A tryptophan on a helix near the N-terminus is the landmark of this site on a TetR family transcriptional regulator from Streptosporangiaceae. The binder is an antibody Fv. Nothing here has been assayed: all structures and binding effects are model predictions.

Target: MVEDHDPLAWLGALLMTAYEVLGKLMGRLPVPISLPIPEGPDGPDAVEAITRARAALRDQPMDDITRSMIDRMCLEWLTVLDLGAMVRLAGAEEWRLEAMSYGINRCFALAEVVGPRLEE

Starting Fv: VH: EVQLQQSGPELVKPGASVKISCKTSGYTSTDYVMYWVKQSLGKSLEWIGGNLIEVNAPTYKQFFKGKATLTVDKSSSTAYMELRSLTSEDSAVYYCARNSPNFPRVLVFWGQGTSVTVSS VL: DIVMTQSQKFMSTSVGDRVSVTCKSSQNVRLLLAWYQQKPGQSPKALIYSISYRFSGVPDHFTGSGSGTDFTLTISNVQSADLAEYFCQQGLSVPFTFGGGTKLEIK

This is the structural model for those sequences.
Amino acid sequence: MVEDHDPLAWLGALLMTAYEVLGKLMGRLPVPISLPIPEGPDGPDAVEAITRARAALRDQPMDDITRSMIDRMCLEWLTVLDLGAMVRLAGAEEWRLEAMSYGINRCFALAEVVGPRLEE
Amino acid sequence: EVQLQQSGPELVKPGASVKISCKTSGYTSTDYVMYWVKQSLGKSLEWIGGNLIEVNAPTYKQFFKGKATLTVDKSSSTAYMELRSLTSEDSAVYYCARNSPNFPRVLVFWGQGTSVTVSS
Amino acid sequence: DIVMTQSQKFMSTSVGDRVSVTCKSSQNVRLLLAWYQQKPGQSPKALIYSISYRFSGVPDHFTGSGSGTDFTLTISNVQSADLAEYFCQQGLSVPFTFGGGTKLEIK
């Protein structure tokens, strides 16, 4: 954790960047899935969008490993969103912010593996 | 404190293979990506690939497919890069580097580098 | 692949000067722009992440700025210890790519 940082604003910006990365990957699937940009500051539209994308992901003509990595990205993203909601409701405890960081990092790490596999 | 210790310099002939090790100390989790970077004399840094350590899921820059193989031994916290069919153009310093949870997609911790010299 | 361009390969400066190292990306890289410092004979060291945030232990005379496709590393009151090569890196898209580097030298 860096000393001169607003951690919630930083994590929120990273989470939205991860959403955009996920959306680009969804558009490169054998049967492309559109992941629309959320309207407004809350996450309800994003949750609905990811939930629908996960359902469509199950039917993709692709290997099980790559499919499960994308599904894990979706779950990690949703989990971080919920942790962020809890920061607003229950306060910014250090462990909660750290858990958000780890989940975001896993989203990006999975994207690094998935991206090249979709080009094969 | 996380430290990455790489294996020592290699002086090899064309056509040979080398296997560079990168051992992590001061670290208790496999929840990270190990990246590998090439630096030829007088040239910039070139990303070779990364391995998502937890699942041993390597990715490669296209040029390095067939040249480099990334593996990991999780029990010893050691990542490996094997370079095969070496030519003089493979002479370089090779680094391992990894991210941390708070800094996705950034090469935060660097090994000391392994010099590979291919002489005819 | 996203191309990272550092148009100045060499910059000459004097101790106490202010220097700006520029970096351009071929497309928007969002917040995923980092700067590295590499002193002769050493491994690169992460200096700045997310355009403008310093890593712990990095002197505050290093300042990152920019957005989208245009980025600048500013070194105020240059010290002898700052004489190094500086690289930008995008982390938005695999393969990650680096700028060509800018060597900071004394006149």

Numbering is sequential along each chain. Binder residues are marked VH or VL, and unmarked residues are the target's. Each candidate is built on the reference, the best design so far, and compared with it.

VL L31I changes a CDR-L1 leucine that rests on Ala13. The swap is predicted to make the binder more potent. Isoleucine keeps Ala13 and adds Leu14, so its branched shape probably suits this hydrophobic patch, although VH Val33 and VL Ser50 lose some packing. This candidate becomes the reference.

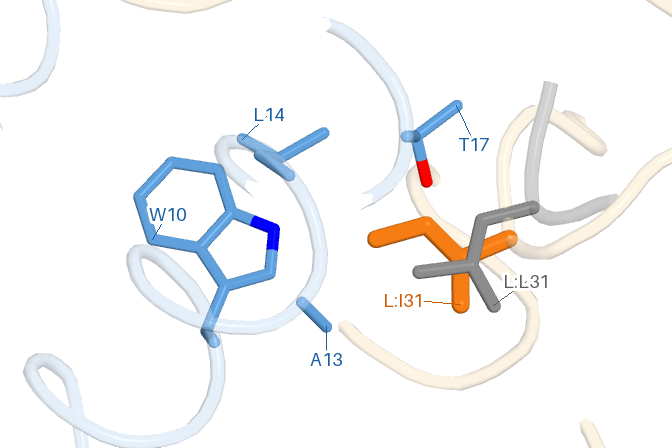
VL L31I beside Trp10, Ala13, Leu14 and Thr17, with the old side chain gray, the new one orange and target residues blue. Only one of the repeated predictions is pictured each time, with dashes for its possible hydrogen bonds; a bond that most other predictions lack is treated as absent in the text.

VH F103Y adds a hydroxyl to a CDR-H3 ring that grazes Asn105. After the swap, predicted affinity is about level with the reference, which stays. The tyrosine makes no lasting contact, suggesting that the hydroxyl has little to do.

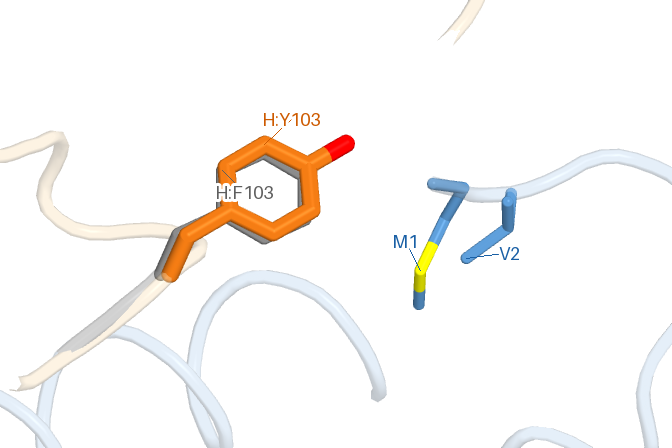
VH F103Y with Met1 and Val2.

VH P104T replaces the CDR-H3 proline lying against Asn105 and Phe108. Predicted binding is reduced. Threonine keeps only Phe108, and VH Asn102 loses its hydrogen bond to Ser101, despite some added packing elsewhere. A small polar side chain probably suits this largely hydrophobic spot poorly.

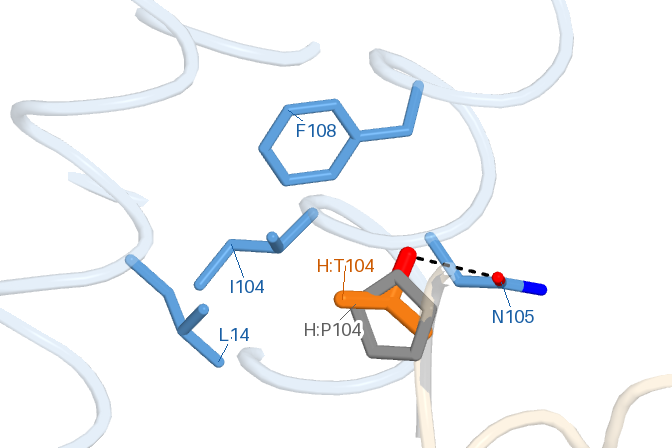
VH P104T with Leu14, Ile104, Asn105 and Phe108.

VL Y53L removes a CDR-L2 ring that sits against His5 and Trp10. The computed effect is a probable impairment. Leucine touches the same residues, so the contacts alone do not explain it; a flat ring may fit these aromatic partners better.

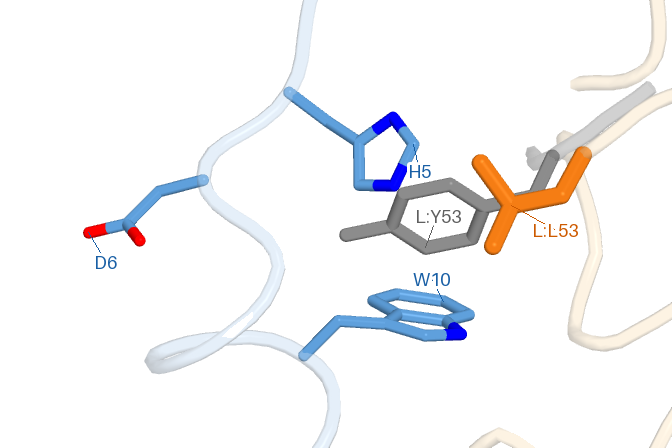
VL Y53L with His5, Asp6 and Trp10.

VH Y35F + VL S50L removes the hydroxyls that hydrogen-bond to Glu112 and Trp10, respectively. The candidate behaves in the model as a severely compromised binder. It has no reliable pose, and either lost bond, or the bulk of leucine, could be responsible.

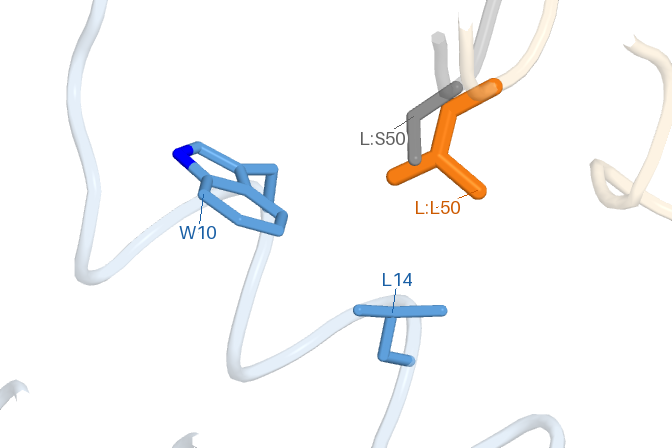
VL S50L with Trp10 and Leu14.

VL Y49F + VL F96R alters a framework tyrosine on Trp10 and a CDR-L3 phenylalanine that brushes Glu112. With both introduced, we expect much looser binding. Yet VL Phe49 touches Val2 and Trp10, and VL Arg96 forms a salt bridge with Glu112. These contacts do not explain the loss. Crowding another positive charge near VH Arg105, already paired with Glu112, may be costly, but neither swap is isolated.

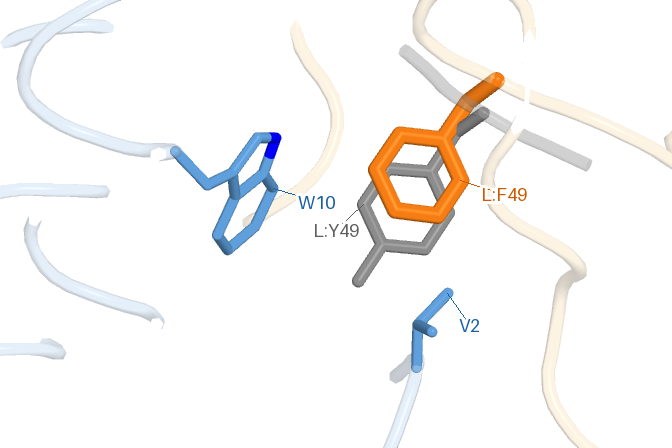
VL Y49F with Val2 and Trp10.

VL S50W puts a large ring in place of the CDR-L2 serine that hydrogen-bonds to Trp10. It renders the binder less potent in the prediction. The ring lies against Trp10 and Leu14, but the serine's bond is gone, VL Tyr49 leaves Trp10, and VH Asn102 no longer bonds to Ser101. The extra bulk may disturb its neighbors.

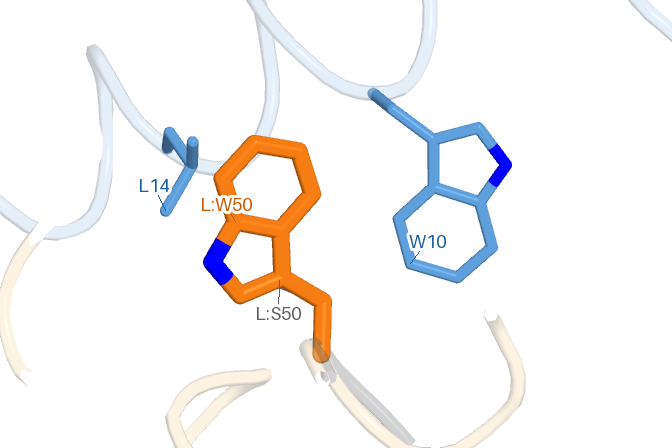
VL S50W with Trp10 and Leu14.

VH Y35N + VH N99S shortens the side chains that hydrogen-bond to Glu112 and Asn105, respectively. After these swaps, the model shows a large loss in affinity and no dependable pose. Both replacements are polar but may fall short of their partners; their separate effects are unknown.

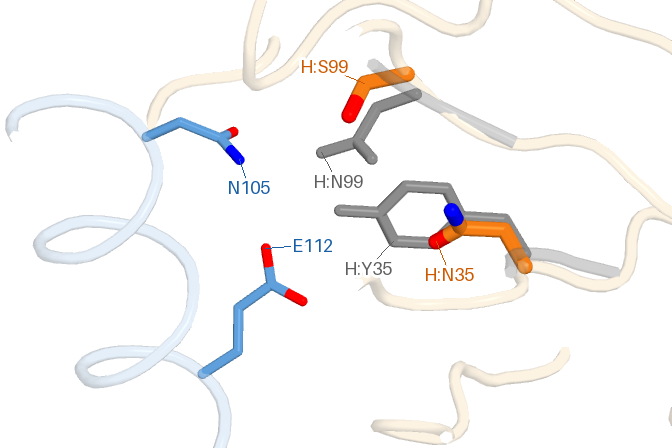
VH Y35N + VH N99S, laid onto the reference pose, with Asn105 and Glu112.

VL L32P replaces a CDR-L1 leucine nestled against Thr17 and Phe108. Computed binding is sharply reduced, and the pose becomes uncertain. Proline probably gives up that packing and may also distort the loop backbone.

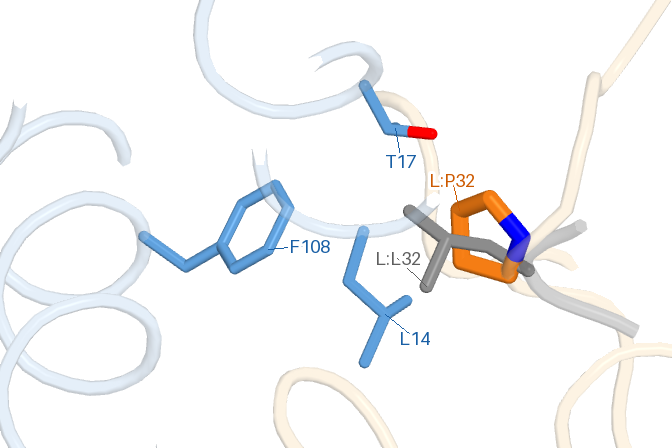
VL L32P with Leu14, Thr17 and Phe108.

VL Y49T shrinks the framework tyrosine that leans on Trp10. The prediction is a probable wash, so the reference stands. Threonine makes no steady contact, while VL Ser50 picks up packing on Trp10. The ring appears dispensable, perhaps because its neighbor compensates.

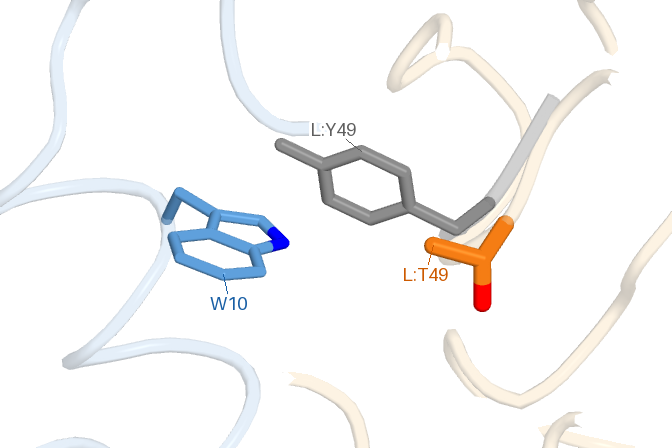
VL Y49T with Trp10.

VL S50P exchanges the serine hydrogen-bonded to Trp10 for proline. The candidate is modelled as a compromised binder. Proline touches Trp10 without bonding to it, VL Tyr49 loses that contact, and VL Arg30 comes near the like-charged Lys24. With both a small and a large replacement faring worse, the serine hydroxyl probably matters.

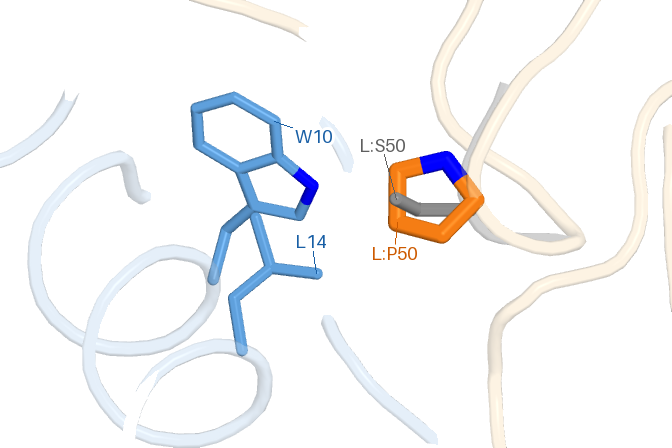
VL S50P with Trp10 and Leu14.

VL Y53N puts an amide where the tyrosine covers His5 and Trp10. If we introduce it, the model gives looser binding. Asparagine hydrogen-bonds to His5 and touches Val2, but leaves Trp10. Together with the leucine result, this suggests a preference for an aromatic face.

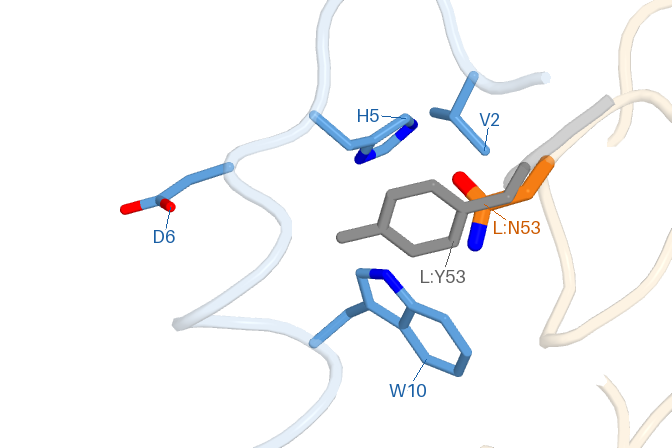
VL Y53N with Val2, His5, Asp6 and Trp10.

VH P104I returns to the proline against Asn105 and Phe108. The swap renders the binder more potent, as predicted by the model. Isoleucine keeps both partners and reaches Trp10, Leu14 and the target's Ile104, while VH Pro101 gains a backbone hydrogen bond to Ser101. Unlike threonine, it offers a larger, wholly nonpolar side chain, which probably fills the space between the helices. That seems to outweigh the lost hydrogen bonds from VH Asn102 to Ser101 and from VH Arg105 to the Phe108 backbone. This is the new reference.

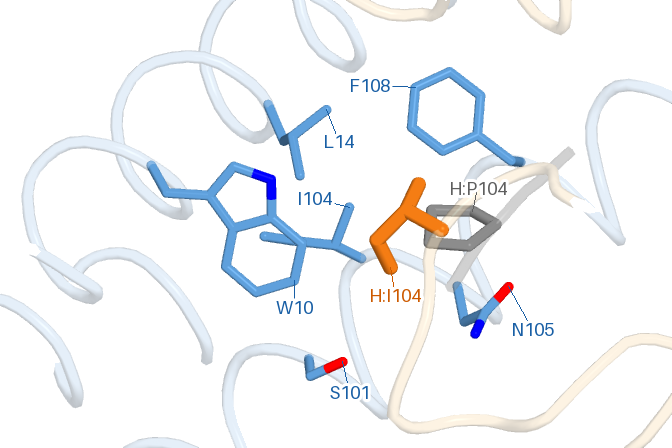
VH P104I with Trp10, Leu14, Ser101, Ile104, Asn105 and Phe108.

VL I31F + VL Y49F changes the residues resting on Leu14 and Trp10, respectively. After the pair, expected affinity falls far below the reference, with no trustworthy pose. A ring may be too bulky at VL 31. VL 49 tolerates threonine, but both candidates carrying phenylalanine there fare badly, so that swap cannot be cleared.

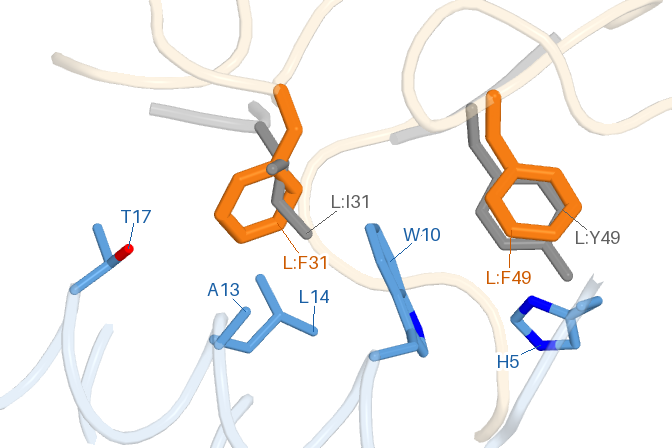
VL I31F + VL Y49F with His5, Trp10, Ala13, Leu14 and Thr17.

VH T59N + VL V94K replaces a CDR-H2 threonine on Val113 and Pro116 and a CDR-L3 valine against Glu112. Predicted binding is greatly reduced, and no convincing pose emerges. Both swaps trade compact branched side chains for more polar ones, which may spoil the packing. As with VL F96R, a positive charge near Glu112 appears in a weaker pair, without proof that it is the cause.

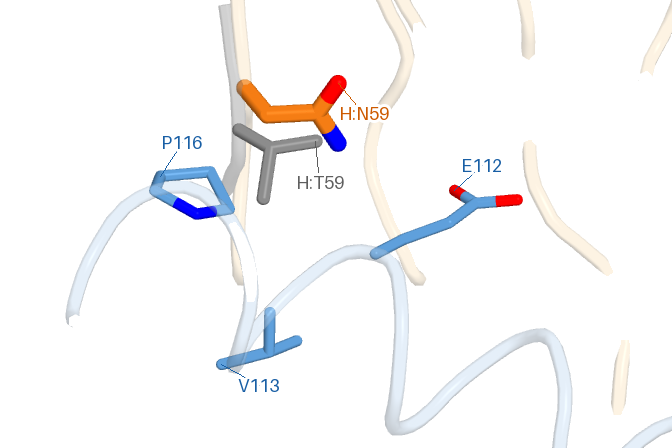
VH T59N with Glu112, Val113 and Pro116.

VH L52Y + VH F103Y changes a CDR-H2 leucine on Val113 and the phenylalanine whose backbone now hydrogen-bonds to Asn105. The computed effect is a probable improvement. VH Tyr52 spreads across Ala109, Leu110 and Val113, and VH Tyr103 keeps the backbone bond, though VH Ile104 loses touch with Asn105. Wider hydrophobic coverage by VH Tyr52 is the likelier cause, since VH F103Y alone is neutral, albeit on an earlier reference. Both swaps are kept.

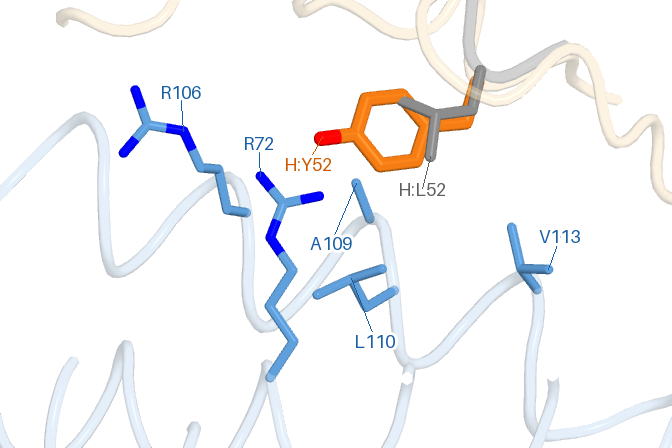
VH L52Y with Arg72, Arg106, Ala109, Leu110 and Val113.

The best design overall carries VL L31I + VH P104I + VH L52Y + VH F103Y. It is predicted to bind far better than the starting Fv, with a confidently modelled interface.

Final Fv: VH: EVQLQQSGPELVKPGASVKISCKTSGYTSTDYVMYWVKQSLGKSLEWIGGNYIEVNAPTYKQFFKGKATLTVDKSSSTAYMELRSLTSEDSAVYYCARNSPNYIRVLVFWGQGTSVTVSS VL: DIVMTQSQKFMSTSVGDRVSVTCKSSQNVRILLAWYQQKPGQSPKALIYSISYRFSGVPDHFTGSGSGTDFTLTISNVQSADLAEYFCQQGLSVPFTFGGGTKLEIK

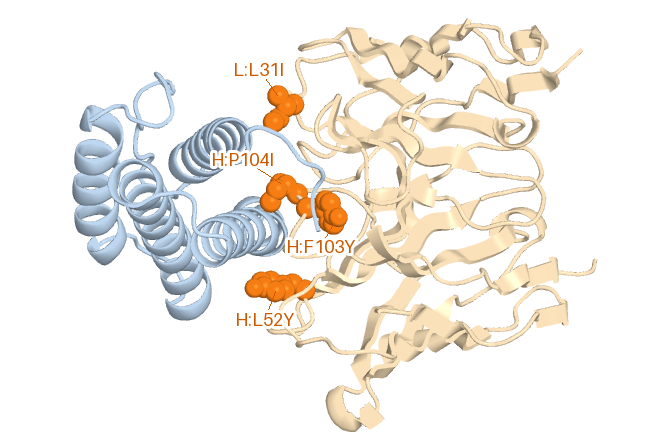
The final complex, with the target pale blue, the binder pale orange and side chains that differ from the start as orange spheres.

For this target, the predictions favor well-fitted hydrophobic side chains on the patch formed by Trp10, Leu14 and Phe108: isoleucine at VH 104 and VL 31, and leucine at VL 32. Around Trp10 they favor serine at VL 50 and an aromatic ring at VL 53, while VL 49 can be smaller. Tyrosine at VH 52 appears to suit Ala109, Leu110 and Val113.

The modelled polar anchors to retain are VH Tyr35 and VH Arg105 on Glu112, VH Asp31 on Arg106, VL Arg30 on Glu20, and the CDR-H3 backbone on Ser101 and Asn105, though none is varied alone. The predictions disfavor threonine at VH 104, proline at VL 32, tryptophan or proline at VL 50, and leucine or asparagine at VL 53. On the weaker evidence of paired swaps, they also argue against removing the VH 35 hydroxyl, placing a ring at VL 31 or adding positive charge near Glu112.